# Tuning a minibinder against a Paenibacillus immunity protein

Our target is an immunity 53 family protein from Paenibacillus, or possibly one domain of it.

Target sequence: MLSLQNNVSKKEVDTLDTLKWLQTWYEQNCNGDWEHSNGVKIETVDNPGWYVEINLVETKLEYKCFDLKEIEKDEQNWYYCKVEDGVFHGAGGAGNLEEILICFKQWATEE

The site lies mostly on strands, with a few loops, and mixes aromatic, small and charged side chains. We approach it with a 65-residue helical minibinder.

Starting binder: QEELSEEEREERERNERLLRIFRRLLRMYLRNGNPGILYFAFIIVAEQGNPEVIREAWRIFLEAQ

This is the structural model for those sequences.
């Protein structure tokens, strides 16, 4: 059986890796206390688009610097990411949830 | 008329970009009502912009109310 799985694009692999990474990151920060006030919020917005909010307070990322990331490809394809006061903010067009999450992972894991 | 300096041109472009981002996020906030989105819009302008841009963002916000 020739598997189409052998032709999975780099982007598709990065996306799966990012979701699993995010789940692990969240799980590793859960300690019976942190998760009662902190976590990951992902919501749709009637714009249309996505808003992502990740609370970093009392994590290793709380004081890590983040320069504004801004991408504007066209009216439907855009996203912005920034960290301020221990919170990661991401916003983007309806098709840009993956890019926001990849942006978070990439920032969180770079030195 | 003398051309804008490189520095002046870069600042103008940054200000225009910041206000474009602000308007887009403000539009999201107006549709959703999540104050986190509004906060996000203002922190981008406040950290990256100058007082002129911050005042313009505030004017845009008030006009949209």
């Amino acid at each position: 059986m020739l598997s189409l799985q052998n032709n999975v694009s780099k982007k598709e692999v990065d996306t799966l890796d990012t979701l699993k990474w995010l789940q692990t990151w969240y799980e590793q920060n859960c300690n019976g206390d942190w998760e009662h006030s902190n976590g990951v919020k992902i919501e749709t917005v009637d714009n249309p688009g996505w808003y992502v909010e990740i609370n970093l307070v009392e994590t290793k990322l709380e004081y890590k610097c983040f320069d504004l990331k801004e991408i504007e490809k066209d009216e439907q394809n855009w996203y912005y990411c920034k960290v301020e006061d221990g919170v990661f903010h991401g916003a983007g067009g309806a098709g840009n949830l993956e890019e926001i999450l990849i942006c978070f992972k990439q920032w969180a894991t770079e030195e | 008329q003398e051309e804008l300096s490189e520095e002046e041109r870069e600042e103008r472009e940054r200000n225009e970009r910041l206000l474009r981002i602000f308007r887009r996020l403000l539009r999201m906030y107006l549709r959703n009502g999540n104050p986190g989105i509004l906060y996000f819009a203002f922190i981008i302008v406040a950290e990256q912009g100058n007082p002129e841009v911050i005042r313009e963002a505030w004017r845009i916000f008030l006009e949209a109310q």

The binder's first helix runs past the target's E70, E72, Y80, W78 and V45, while its second faces Y51, H89, K82 and L68. Every structure and ranking you will meet is computed, and none has been measured. Each mutant is built on the current lead, initially this starting binder, and compared with it. Mutations always refer to the binder.

## L25F and I44L

This pair ranks lower than the starting binder. Both new side chains reach further: F25 adds the target's W78 and A91 to its contact with Y80, and L44 touches Y80 as well as L68. Yet the binder's R17 and I21 lose target E70, and R20 loses its salt bridge to E72. Those losses may outweigh the gains, though we cannot say which mutation causes them.

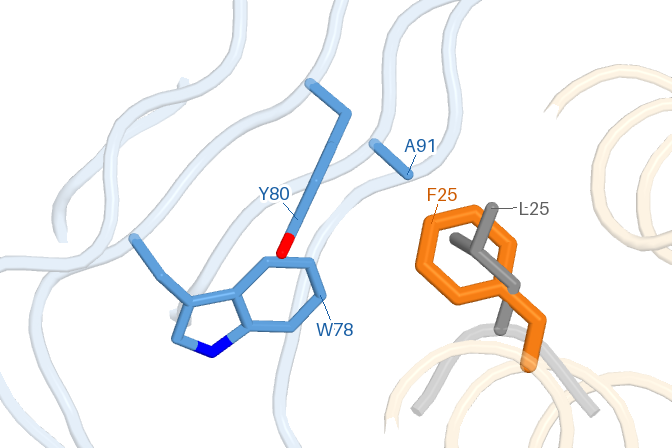
L25F beside target W78, Y80 and A91, with the old side chain gray, the new one orange and target residues blue, as in all the close-ups. Each close-up shows one of several predicted models, with close polar atoms joined by dashes; the text follows the consensus of the predictions, so the two can differ.

## R27Y and E47L

Together, these rank lower. Binder position 27 only grazes the target's N47, whether as arginine or tyrosine. Leucine at binder position 47 still rests against target K82 and removes a like-charge pairing with E84, but it cannot make glutamate's salt bridge to that lysine. The binder's R24 also loses its bridge to target E75. The missing charge pairs are a plausible cost.

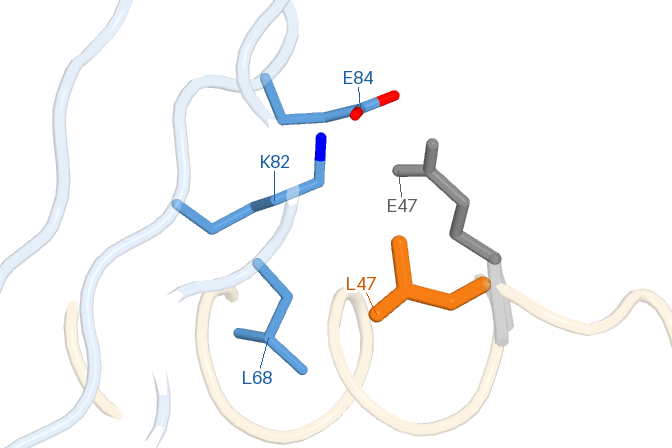
E47L with the target's L68, K82 and E84.

## R20E and R24Q

The mutant comes out lower than the current lead. Binder R20 and R24 both paired with the target's E72, and R24 also engaged E75 and Y80. Now E20 finds no lasting partner, while Q24 keeps W78 and makes a backbone hydrogen bond with target N47. The binder's R17 shifts from E70 to E72, but removing positive charge opposite this acidic patch probably costs more than that recovers.

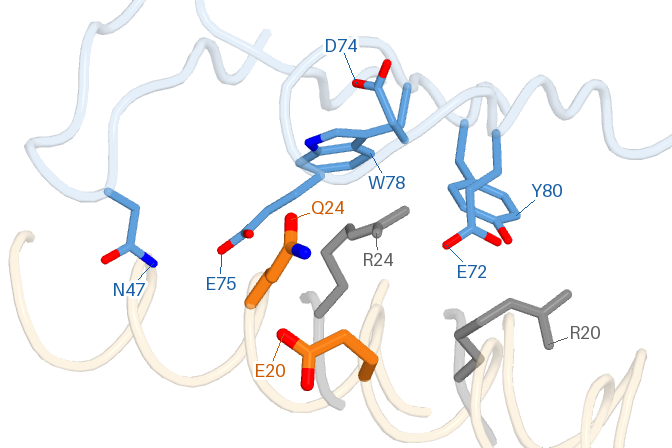
R24Q and R20E with the target's N47, E72, D74, E75, W78 and Y80.

## R20Y and N32Y

Introducing these tyrosines lowers the ranking. Binder Y20 leans on the target's E72 where arginine made a salt bridge. Binder Y32 keeps the contact with target V45 and adds E43. An aromatic ring may be a poor substitute for a charge pair, although either mutation could be responsible.

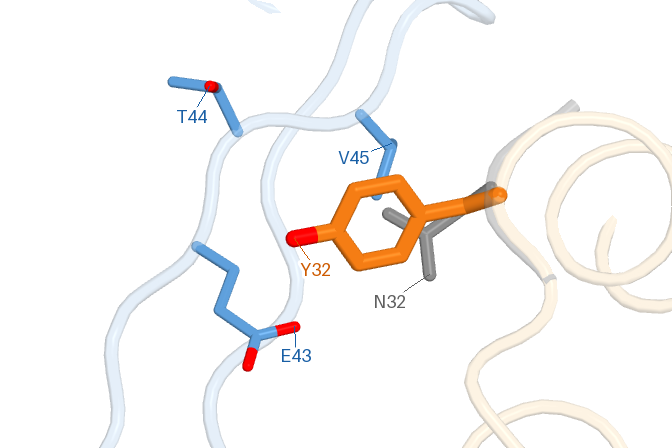
N32Y with the target's E43, T44 and V45.

## R17K and N32S

This mutant ranks higher and becomes the current lead. Binder K17 preserves the salt bridge to the target's E70, and the smaller S32 still touches V45. Elsewhere, binder Q48 meets target L68, while R24 loses its bridge to E75. Shorter side chains evidently suffice at both positions, but the contacts do not explain the gain. We carry both mutations forward.

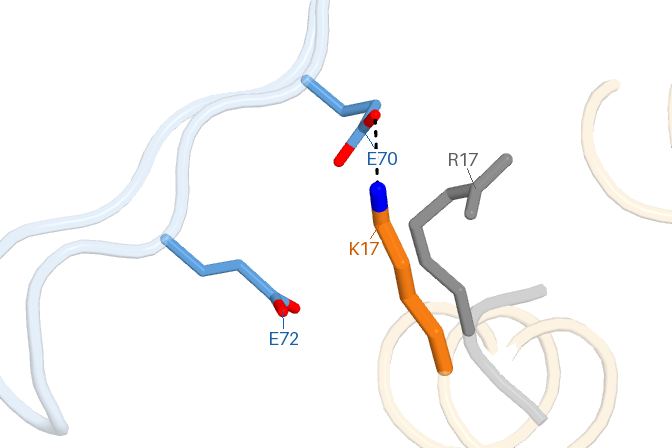
R17K with the target's E70 and E72.

## I21M and E47D

The ranking moves higher with this pair, so both join the current lead. Methionine is longer and more flexible than isoleucine, and binder M21 reaches the target's L68 while keeping E70 and Y80. Binder D47 holds the salt bridge to target K82 on a shorter side chain, and R24 regains E75. Broader hydrophobic contact with the charge pairs intact could explain it, though neither mutation is tested alone.

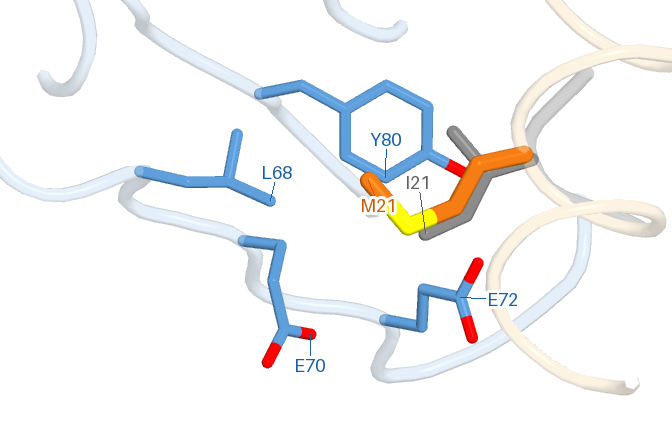
I21M with the target's L68, E70, E72 and Y80.

## S32D

S32D ranks about level with the current lead and is not kept. Aspartate touches the target's V45 as serine did, but brings a negative charge close to target E43. You might expect a penalty. Perhaps water screens the repulsion well enough to make it unimportant.

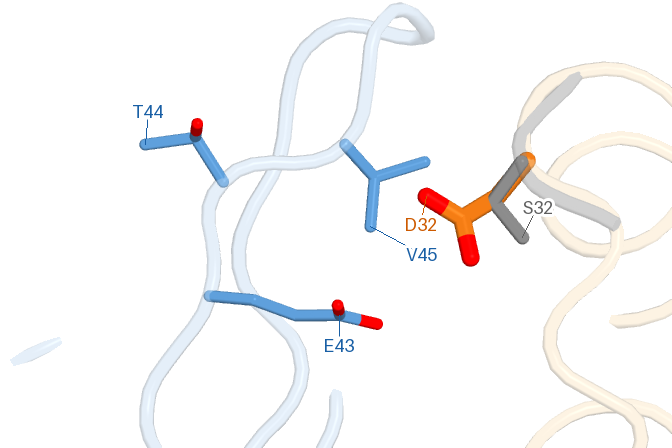
S32D with the target's E43, T44 and V45.

## L25M and Y39E

Here the ranking is essentially unchanged, and the current lead stays. In that lead, binder L25 touches the target's W78 and Y80, and methionine adds A91. Binder E39 gives up tyrosine's hydrogen bond to target D85 and only brushes H89. Nearby, the binder's I43 and I44 gain hydrophobic contact, while M21 loses target L68. The gains and losses may cancel.

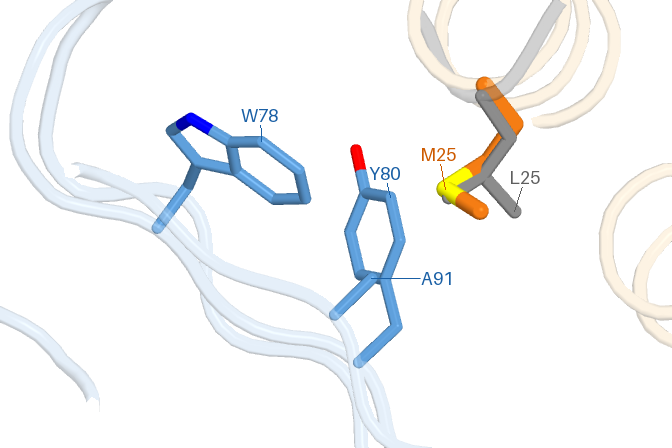
L25M with the target's W78, Y80 and A91.

## I37F

On its own, I37F ranks far lower. Isoleucine sat against the target's Y51, and phenylalanine touches V45 and A91 too. However, the backbone hydrogen bond between binder G36 and target Y51 disappears. The likely reading is that the ring is too bulky and displaces the start of the second helix. Touching more of the target need not mean fitting it better.

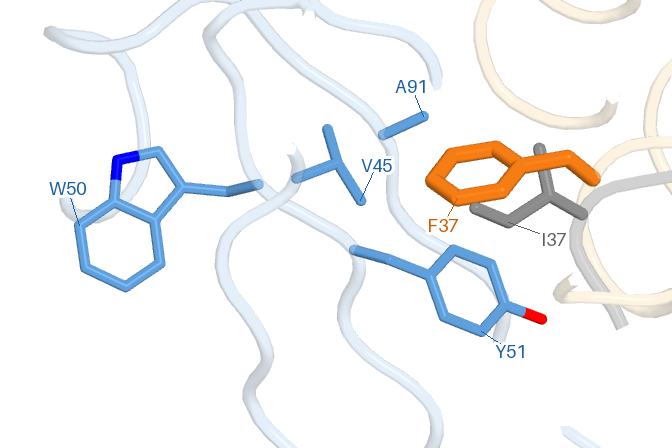
I37F with the target's V45, W50, Y51 and A91.

## R24Y and M28W

These two rank far lower. In the current lead, binder R24 bridges to the target's E72 and E75 and lies against W78 and Y80, while M28 nestles among V45, N47, G49 and W78. The mutant cannot be placed on the target with confidence, so we have no new contacts to interpret. Lost charge and added bulk are both reasonable suspects.

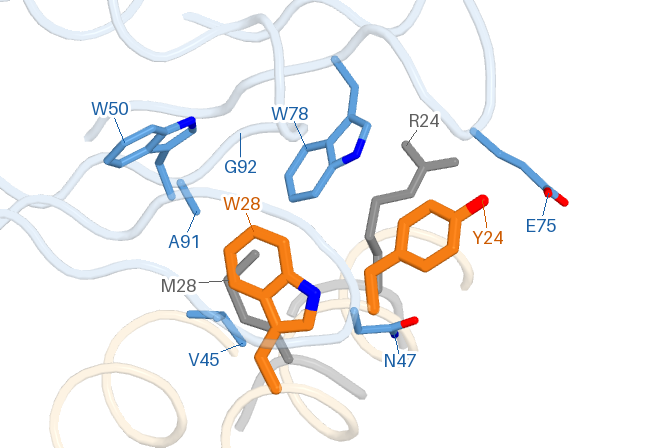
M28W and R24Y with the target's V45, N47, W50, E75, W78, A91 and G92.

## K17Q and L25F

This combination ranks about the same, and we keep neither mutation. Binder Q17 replaces the salt bridge to the target's E70 with a hydrogen bond, and binder R14 takes over the charge pairing. F25 again reaches target A91, while binder R20 loses E72 and M21 loses L68 and E70. So phenylalanine at 25 can be tolerated, which suggests that the earlier drop involved I44L or the surrounding sequence.

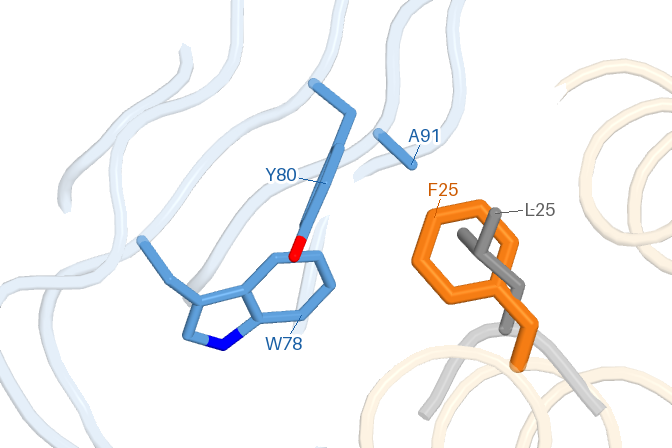
L25F with the target's W78, Y80 and A91.

## I43A

I43A ranks higher and gives us a new current lead. Alanine touches the target's K82 and E84 just as isoleucine did, and binder Y39 loses its contact with target H89. Nothing there clearly accounts for the gain, but it belongs to this single mutation. Alanine favors helices, and its small size may leave more room for the charged side chains opposite.

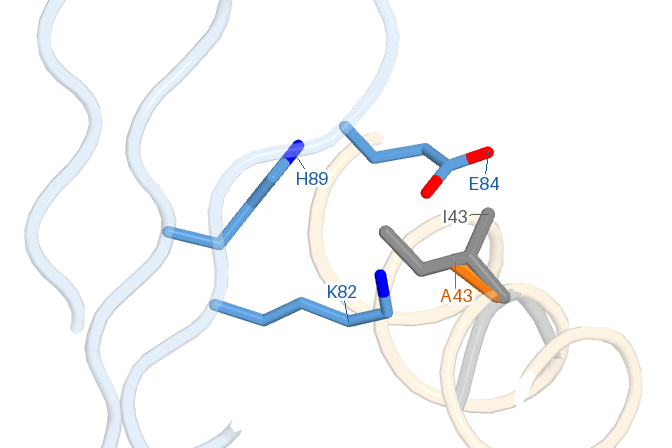
I43A with the target's K82, E84 and H89.

## M21F and M28F

Exchanging these methionines for phenylalanines sends the ranking far lower. Binder F21 keeps the target's E70 and Y80 but loses L68. F28 has the same neighbors as M28, namely target V45, N47, G49, W78 and A91, and binder R31 even gains a salt bridge to D46. Such modest changes hardly explain so large a fall. Rigid rings may fit poorly where methionine can bend, at either position or both.

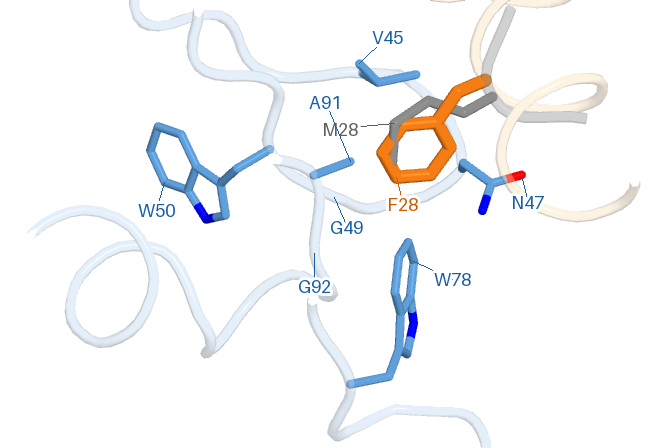
M28F with the target's V45, N47, G49, W50, W78, A91 and G92.

## R27S

R27S leaves the ranking about where it was, so the current lead stands. Serine, like arginine, makes only glancing contact with the target's N47. Binder R31 gains a salt bridge to target D46, and S32 a hydrogen bond to E43, without evident benefit. Position 27 appears peripheral.

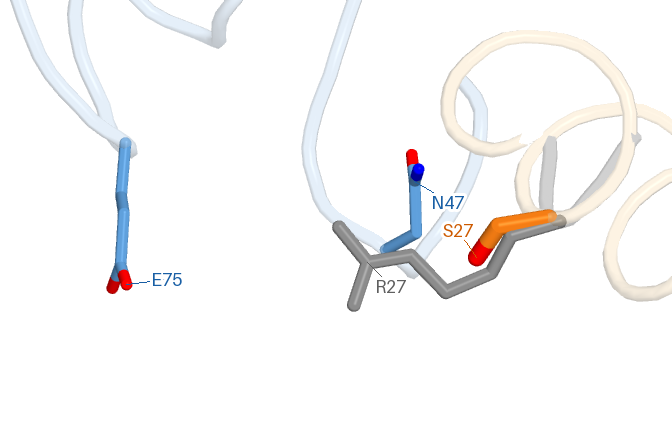
R27S with the target's N47 and E75.

## L19I

The ranking holds roughly steady with L19I, which is not adopted. Neither leucine nor isoleucine makes lasting contact with the target from this spot on the first helix, so the swap presumably leaves the interface undisturbed.

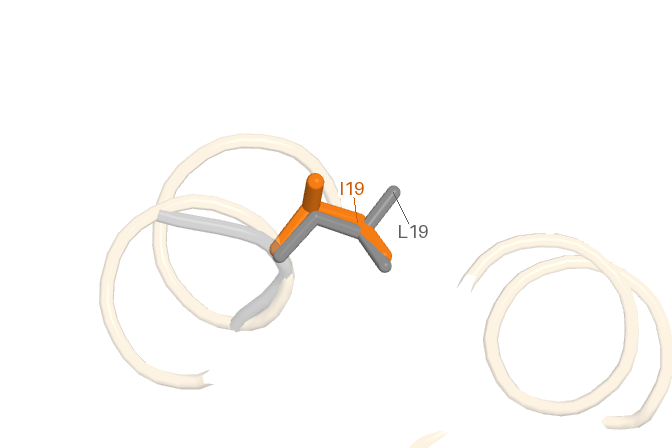
L19I, with no target residue near enough to draw.

## L62R

This mutant ranks alongside the current lead without replacing it. Position 62 sits on the binder's third helix and engages the target in neither form. That probably explains why even a switch from hydrophobic to charged matters so little.

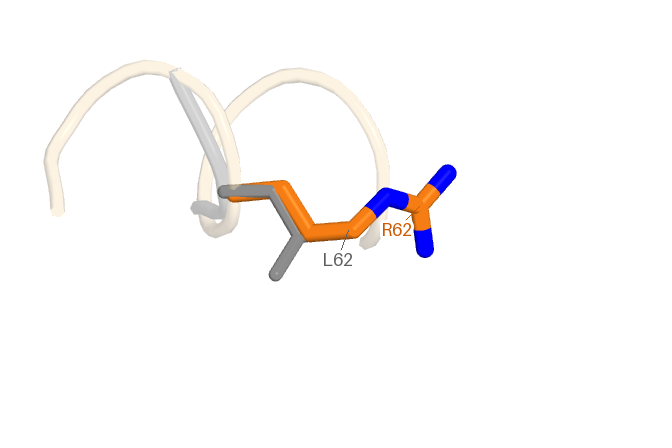
L62R, with no target residue within drawing range.

## R24E and Y39N

With these mutations, the design ranks lower. Binder E24 still lies against the target's W78 and Y80 and hydrogen-bonds to N47, but the salt bridges to E72 and E75 are gone, as is the hydrogen bond to Y80. Binder N39 loses tyrosine's contacts with target E84 and D85. Since Y39 was replaced earlier without a net drop, the charge reversal is the likelier cause.

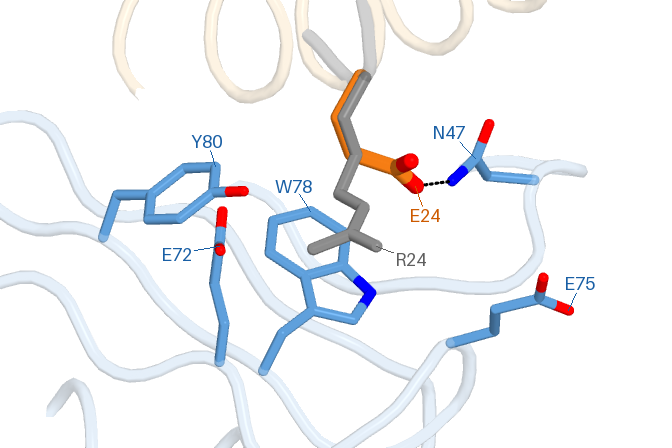
R24E with the target's N47, E72, E75, W78 and Y80.

## What this target wants from a binder

The best design overall carries R17K, I21M, N32S, I43A and E47D. It ranks far higher than the starting binder, and its interface is predicted with confidence.

Final binder: QEELSEEEREERERNEKLLRMFRRLLRMYLRSGNPGILYFAFAIVADQGNPEVIREAWRIFLEAQ

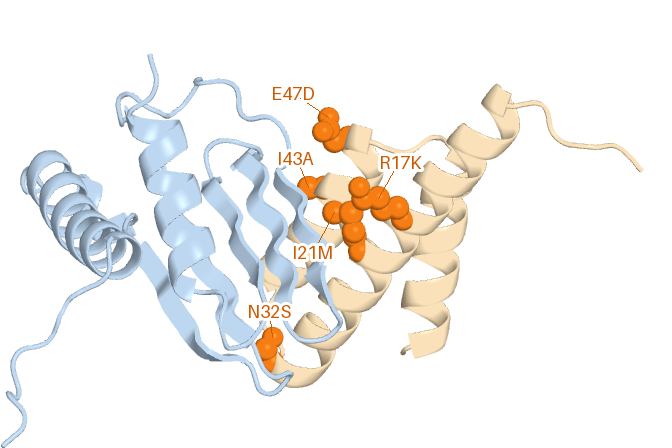
The final complex, with the target pale blue, the binder pale orange and side chains that differ from the start shown as orange spheres.

The predictions favor positive charge along the first helix, with binder K17, R20 and R24 facing the target's E70, E72 and E75. Every mutant that replaces R20 or R24 ranks lower, though each also carries another mutation. Position 17 seems more forgiving. On the second helix, the models favor an acid at binder position 47, opposite target K82.

Between these charges, they favor moderately sized hydrophobic side chains: binder M21 against target L68 and Y80, L25 against W78 and Y80, and M28 between V45 and W78. Binder I37 rests on target Y51, beside the backbone hydrogen bond from G36. Binder F40 covers the target's strands around Y80 and H89 and looks central, but it is never varied.

Small residues suit the modelled interface at binder positions 32 and 43, with the clearest evidence for alanine at 43. Positions 19, 27 and 62 tolerate the changes tried.

Above all, the predictions argue against stripping positive charge from the first helix at 20 and 24, and against aromatic bulk at 37 and probably 28. At this site, they favor matched charges and side chains that fit without crowding.